Mutational analysis of a minibinder against a Knr4/Smi1-like protein

The target was a Knr4/Smi1-like domain-containing protein from Enterobacterales.

Target sequence: MTKIHDSKSMVSEQDIVNVENQLSIKLPDSYREFLKKYNGGYPQPDGFDFADGEDGSSVDKFLEVSDSKNEGLINYFNTYKERIPKNYIPIAKDPGGNLILIGINGEKAEVYFWDHENEADDGDVPGMQNMHLVALNLDDFINNLYEIEI

Starting binder sequence: SRLKEIYERYKRGEATREELAELYEYAIEKAPRRLFSSILKHYPKNPNYPEFPEQKRRILEKLAQ

Predicted starting complex, target first:
Amino acid sequence: MTKIHDSKSMVSEQDIVNVENQLSIKLPDSYREFLKKYNGGYPQPDGFDFADGEDGSSVDKFLEVSDSKNEGLINYFNTYKERIPKNYIPIAKDPGGNLILIGINGEKAEVYFWDHENEADDGDVPGMQNMHLVALNLDDFINNLYEIEI
Amino acid sequence: SRLKEIYERYKRGEATREELAELYEYAIEKAPRRLFSSILKHYPKNPNYPEFPEQKRRILEKLAQ
Repeated sequence: MTKIHDSKSMVSEQDIVNVENQLSIKLPDSYREFLKKYNGGYPQPDGFDFADGEDGSSVDKFLEVSDSKNEGLINYFNTYKERIPKNYIPIAKDPGGNLILIGINGEKAEVYFWDHENEADDGDVPGMQNMHLVALNLDDFINNLYEIEI
Repeated sequence: SRLKEIYERYKRGEATREELAELYEYAIEKAPRRLFSSILKHYPKNPNYPEFPEQKRRILEKLAQ
């Protein structure tokens, strides 16, 4: 069973509504409940494969709701919103500068890996070419994390 | 296997200098992304490890690609 360590201060439903209003977005229920339970943190185990089995990575950390502009959900969304496909939000990062995204605003709440190495060129509309499906829902993503072995 | 045992010691902060060099070379040259990602995750977080300027530089260069 996946454990999540070093989560930040608990957030309320109102805190999440405030984030949604600030960013003009609607989070899927699964992610809203995750944030209330854990508010960021480091999963153990942390490894995942893409759904097609072609590749995989590890979760460095889940992003948190915080009042600072640093490593939190709000800062990551504002930094990446014009670089990722519409109706997705970063929920975690890997150690290599890639992102784990989830669908928002009524989009299917599937979990994707966003590969920064294949990002669209400046000025182009972000596409799906560097998006790799990982899980059909957040619970499966978290529950299927595994210990990476050599 | 040897690499598996090195990797487990690495995660615990117990790898020797020689084991680190071997593991980093594997990570740079052969490891799939998931394993490279895991090795990289532990690298910045373990203050007990000696500096490996050459391997560190190569890892950072790989990240910047």

All structures, and all gains and losses in binding, were computed predictions that no measurement confirmed.

1. The starting binder served as the first baseline. K11N replaced a helix 1 lysine salt-bridged to target E147, while S38R and L40R in helix 3 and L63Y in helix 4 replaced residues resting against target I148, P95 and G96, respectively. The modelled interaction got weaker, and the mutations were dropped. No reliable pose emerged, but two long, charged arginines may have suited these nonpolar contacts poorly.

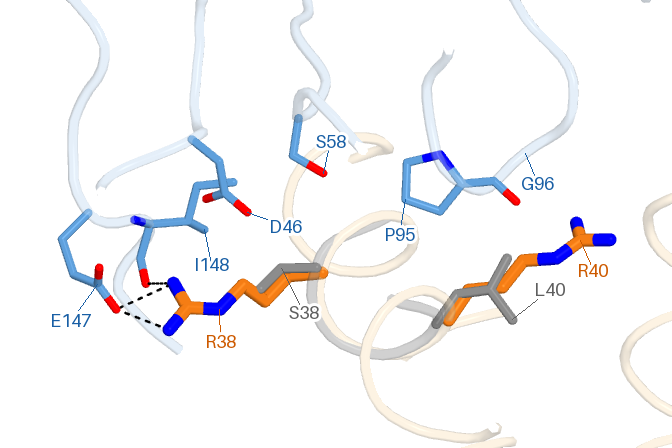
Binder mutations S38R and L40R near target P95, G96 and I148, with old side chains gray, new ones orange and target residues blue. Each close-up shows one of several predicted models, with close polar atoms joined by dashes; the text follows the consensus of the predictions, so the two can differ.

2. K11V, S38Y, K41I and K62N were combined. Binder K11 had paired with target E147, S38 had touched I148, and K62 in helix 4 had grazed E117. In helix 3, K41 had formed a salt bridge with target D46, hydrogen-bonded to the V59 backbone and touched D60 and P95. The modelled interaction weakened, so the baseline stood. The binder's placement was uncertain, though losing two salt bridges was a plausible cause.

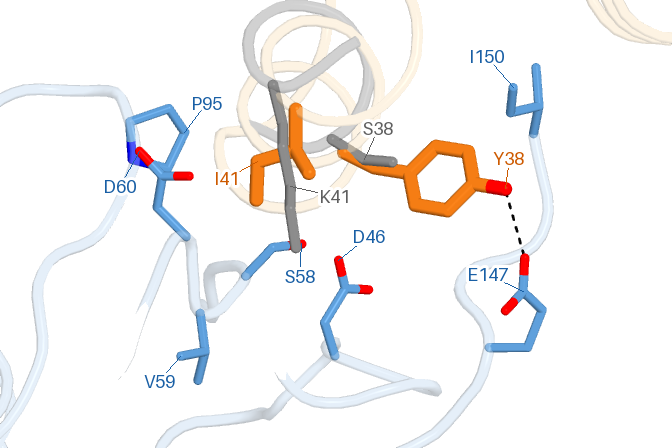
K41I and S38Y with target D46, V59, D60 and P95.

3. A15V changed a loop residue without lasting target contact, and S37Q changed a helix 3 serine that hydrogen-bonded to target S57 and S58 and touched P95. The pair weakened the modelled interaction and was discarded. Without a dependable pose, neither mutation could be singled out.

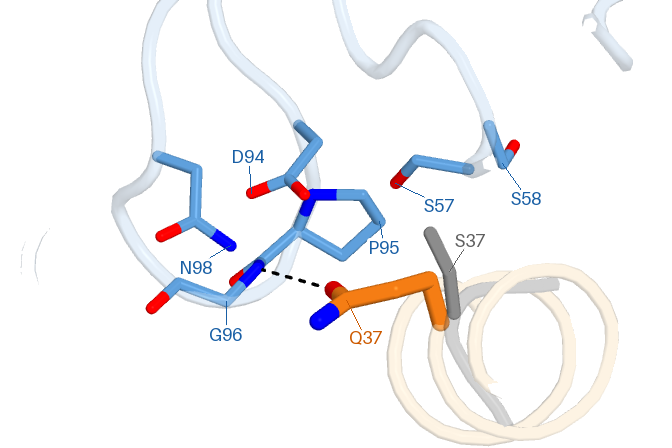
S37Q beside target S57, S58 and P95.

4. K4R altered a helix 1 lysine paired with target E149, and S38F altered the serine against target I148. A weaker modelled interaction left the baseline in place. The new contacts were unresolved, but because arginine preserved the charge, the bulky ring at position 38 seemed the likelier cause.

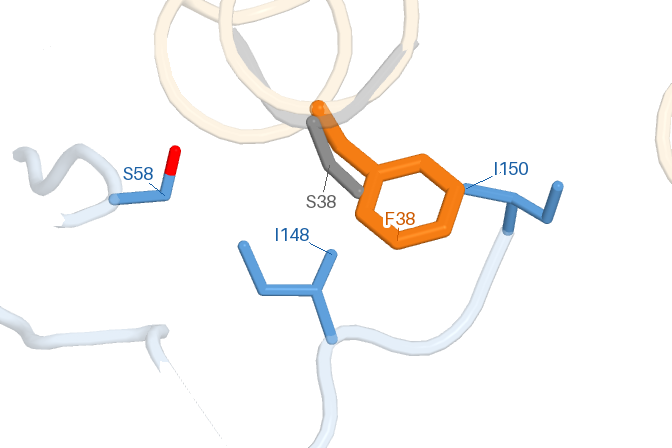
S38F with target S58, I148 and I150.

5. This design joined K4R, I6L, S37Y and K45D. Binder K4 had paired with target E149, and S37 had bonded to target S57 and S58; I6 in helix 1 had no stable partner, and loop residue K45 only brushed target Y42. The modelled interaction became weaker, and nothing was retained. Tyrosine may have been too large for the serine's site, although no trustworthy pose was available to show it.

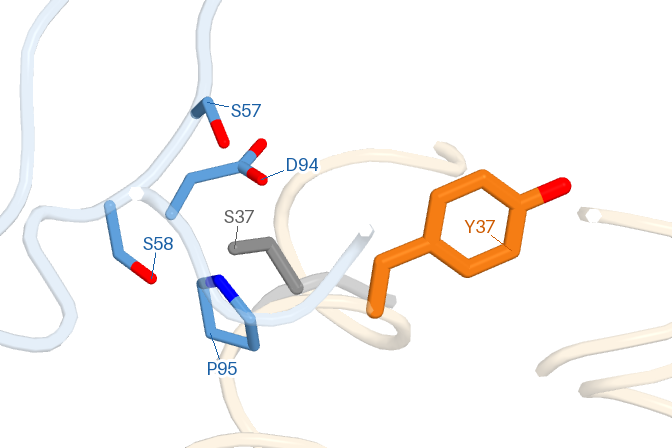
S37Y overlaid on the baseline pose, near target S57, S58 and P95.

6. K11M, Y26G, L35S and L40Q came next. Binder K11 had paired with target E147, Y26 in helix 2 had grazed I150, L35 in helix 3 had lain against I148 and I150, and L40 against P95. The set was rejected for a weaker modelled interaction. Its geometry was uncertain, but exchanging two leucines for polar residues probably sacrificed hydrophobic packing, and glycine may have loosened helix 2.

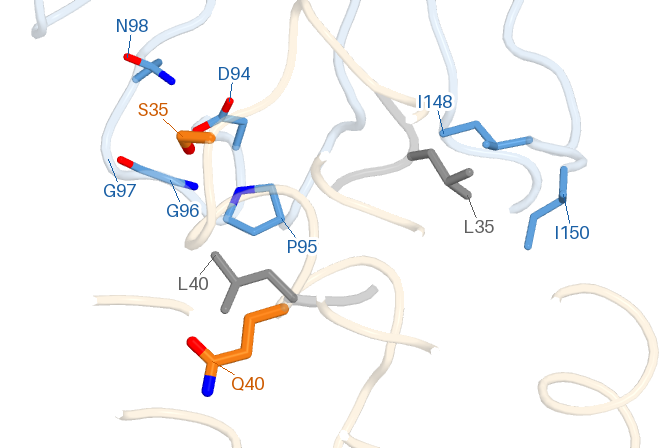
L35S and L40Q overlaid on the baseline pose, with target P95, I148 and I150.

7. S38F and K41Y put aromatic rings in place of the serine against target I148 and the lysine held by target D46 and V59. The modelled interaction got weaker, and the baseline was kept. The complex could not be modelled with confidence; crowding and loss of the salt bridge were both possible reasons.

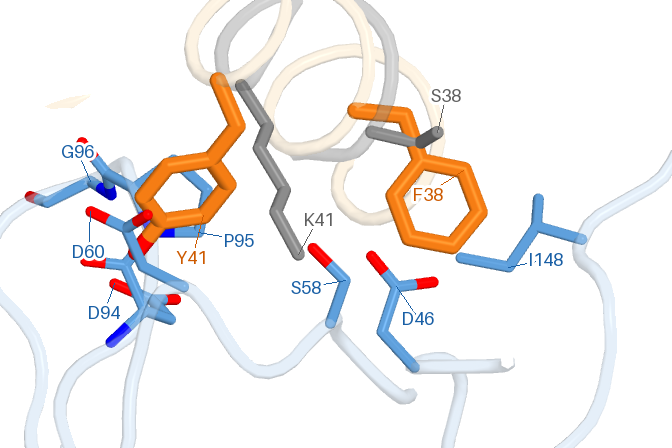
K41Y and S38F overlaid on the baseline pose, with target D46, P95 and I148.

8. Y7F and S37Q were combined with L20A in helix 2 and I59L in helix 4, two positions lacking steady target contact. Binder Y7 in helix 1 had rested on target I150, and S37 had bonded to target S57 and S58. The modelled interaction got stronger, making this the baseline. F7 reached both target I148 and I150, while Q37 touched target D94 and P95 and hydrogen-bonded to the G96 backbone. Binder E8 also approached the like-charged target E147. Since S37Q had appeared in design 3 without a gain, the more hydrophobic F7 was a plausible contributor, though it was not isolated.

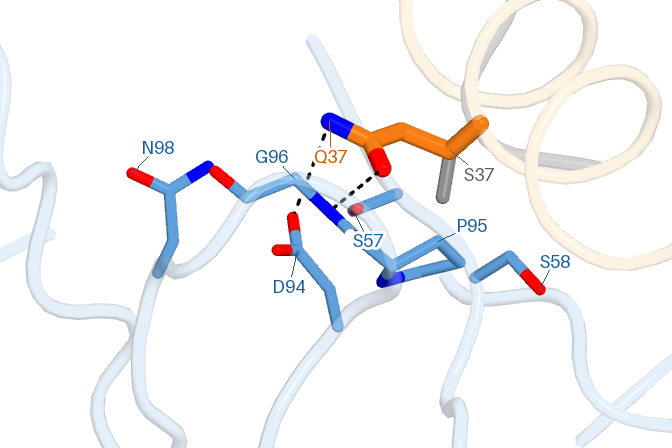
S37Q with target D94, P95 and G96.

9. R33K, R34I, L35V and K41H all fell in helix 3. Binder R33 had formed salt bridges with target D55 and D115, R34 with D49, and K41 with D46; R34 also bonded to target Y146, and L35 touched target I148 and I150. The modelled interaction became much weaker, and the set was dropped. No credible pose remained, possibly because this acidic surface needed long, positively charged partners.

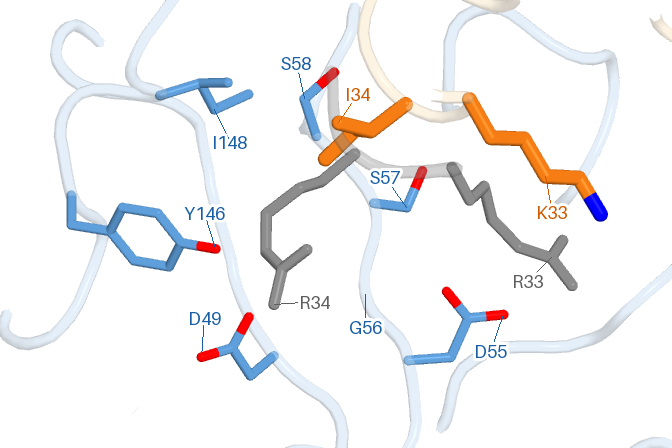
R34I and R33K with target D49, D55 and Y146.

10. K4G, F7M, K11Y and L40I were made together. Binder K4 and K11 had paired with target E149 and E147, F7 had covered target I148 and I150, and L40 had met target P95. The baseline stayed, as the modelled interaction weakened sharply. The new arrangement was unclear, but helix 1 may have lost its hold without two positive charges and the ring at position 7.

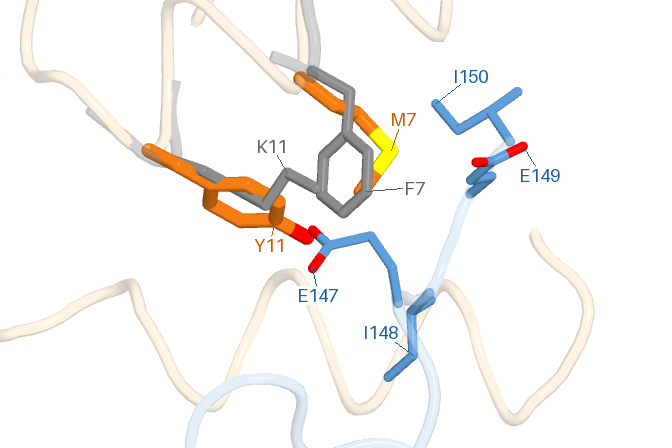
F7M and K11Y overlaid on the baseline pose, along target E147 to I150.

11. L3Y in helix 1 and Y26F in helix 2 changed residues lying against target I150, while Y10L in helix 1 and P32S in a loop changed residues without stable contacts. The modelled interaction strengthened, and all four were carried forward. Y3 and F26 still met I150, and in helix 4, K56 gained a salt bridge and L60 a packing contact with target E117. Binder K4 lost target E149, L35 lost target I148, and E8 moved away from target E147. The helix 4 contacts and reduced repulsion may have outweighed the losses, but no single mutation could be credited.

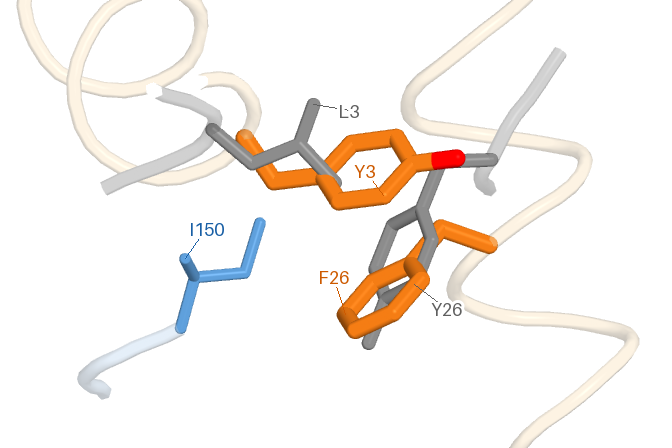
L3Y and Y26F around target I150.

12. R2Y in helix 1 and F52Y in helix 4 replaced residues that made no persistent contact with the target. A stronger modelled interaction brought both into the baseline. Neither tyrosine acquired a steady partner, so the contacts did not explain the gain.

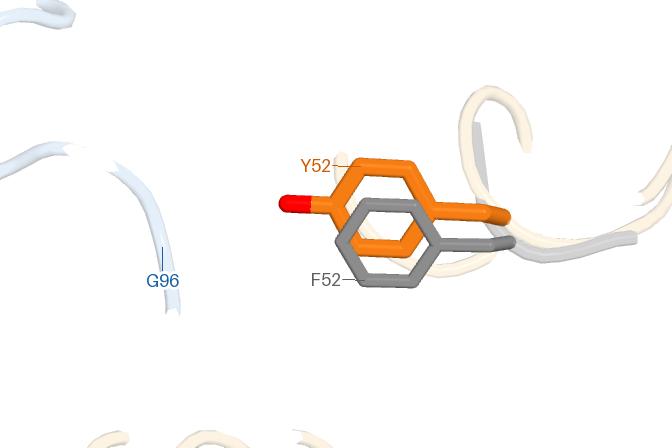
F52Y shown with target G96.

13. Y3K replaced the tyrosine on target I150, and Q37S replaced the glutamine that touched target P95 and bonded to the G96 backbone. The modelled interaction was essentially unchanged, and the baseline was retained. K3 only grazed I150, but binder K4 now lay against it. S37 recovered its hydrogen bonds to target S57 and S58, and binder K56 bonded to the target G96 backbone. These exchanges may have roughly cancelled.

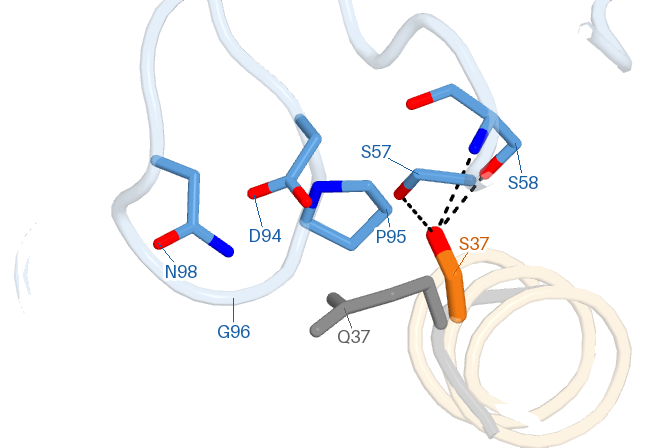
Q37S among target S57, S58, P95 and G96.

14. L23M changed a helix 2 residue that scarcely reached target I150, and K41L changed the lysine engaging target D46, V59 and P95. The modelled interaction weakened, and neither was kept. M23 settled against I150, L41 against target D60 and P95, and binder R34 against target Y146 and I148. The added packing apparently could not replace the lysine's salt bridge and backbone hydrogen bond.

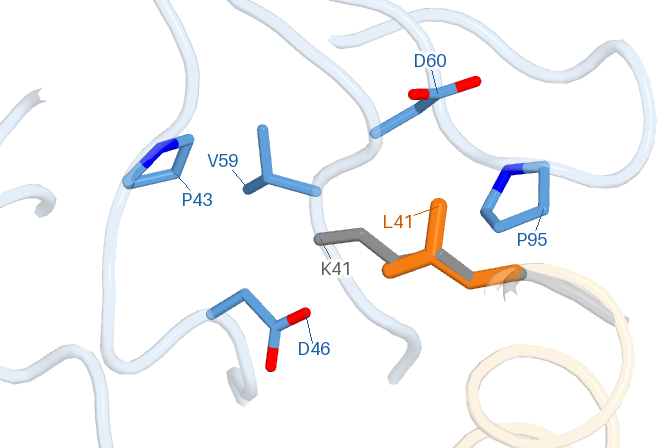
K41L with target D46, V59, D60 and P95.

15. K41G removed the same lysine side chain, and L63V shortened a helix 4 residue that lightly touched target D55. The result was a much weaker modelled interaction, and the baseline held. V63 still brushed D55, whereas G41 kept only a marginal contact with target P95. Glycine lacked both lysine's polar bonds and leucine's packing, which probably explained the larger loss.

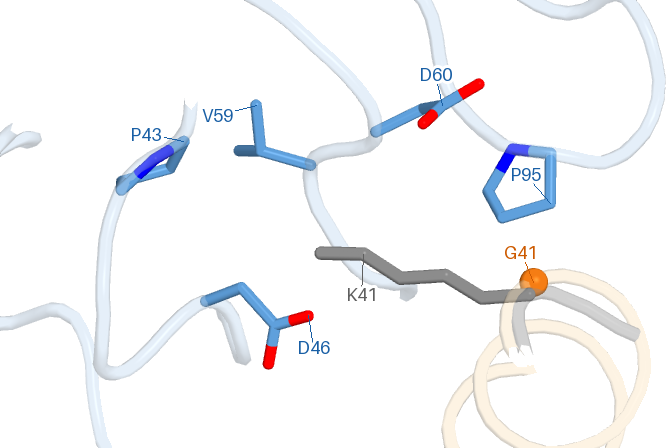
K41G with target D46, V59 and P95.

16. F7A removed the ring lying on target I148 and I150, and L63F enlarged the residue at the edge of target D55. The modelled interaction got far weaker, and both were discarded. The binder could not be placed reliably. Loss of the hydrophobic contact at position 7 seemed the likelier reason, although L63F could not be excluded.

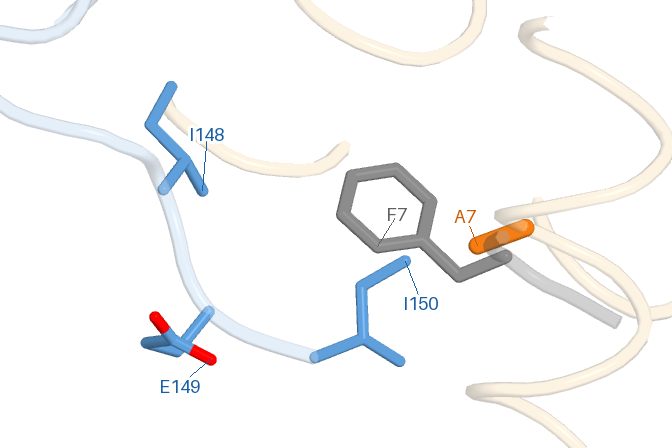
F7A beside target I148, E149 and I150.

17. R12K in helix 1 and N46Y in a loop altered binder residues with no consistent target partner. The modelled interaction grew stronger, and this design became the baseline. Neither new residue contacted the target steadily, leaving the improvement unexplained.

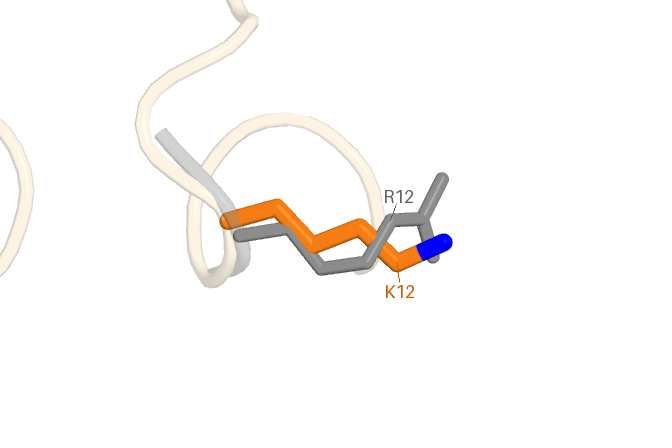
R12K, with no target residue close enough to be drawn.

18. Y3K and Q37S were applied to this baseline, again replacing the tyrosine on target I150 and the glutamine at target P95 and G96. The modelled interaction stayed about the same, so they were not adopted. As before, S37 bonded to target S57 and S58, and binder K4 met I150 as K3 drew back. Binder F7 added target E149, and R34 traded packing on target S57 for a bond to the G53 backbone. Compensation again seemed likely.

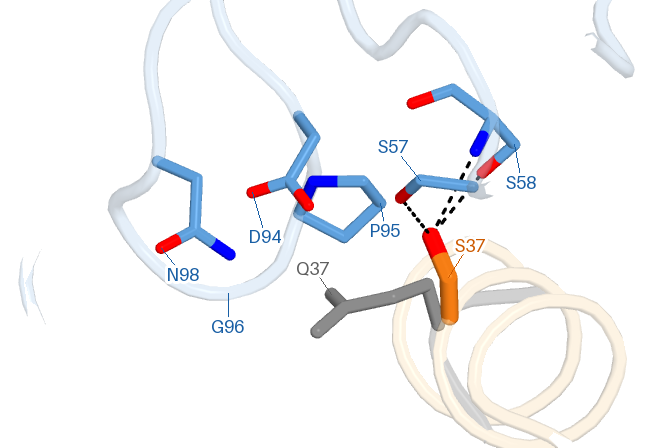
Q37S near target S57, S58, P95 and G96.

Design 17 was the best overall, with a modelled interaction far stronger than at the start and a confidently predicted interface. It carried R2Y, L3Y, Y7F, Y10L, R12K, L20A, Y26F, P32S, S37Q, N46Y, F52Y and I59L.

Final binder sequence: SYYKEIFERLKKGEATREEAAELYEFAIEKASRRLFQSILKHYPKYPNYPEYPEQKRRLLEKLAQ

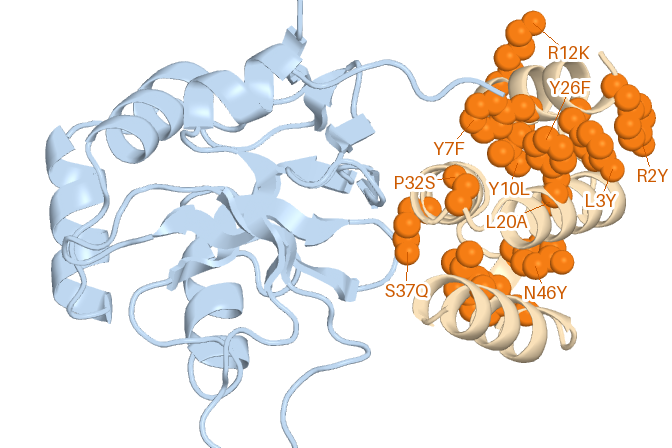
The final complex, with the target pale blue, the binder pale orange and side chains that differ from the start as orange spheres.

The predictions favored long, positive side chains facing the target's acidic residues: binder R33 at D55 and D115, R34 at D49, K11 at E147, K56 at E117 and, with the clearest support, K41 at D46. They also favored hydrophobic cover for target I150 from binder F7, F26 and L35, with Y3 more replaceable, and for target P95 from binder L40. Binder position 37 accommodated serine or glutamine, each with its own hydrogen bonds, while position 38 appeared to need a small residue. Although mutations were always tested in groups, the predictions argued against bulk at 38, tyrosine at 37, polar replacements at 35 and 40, loss of the ring at 7, and removal of the positive charges on helix 3.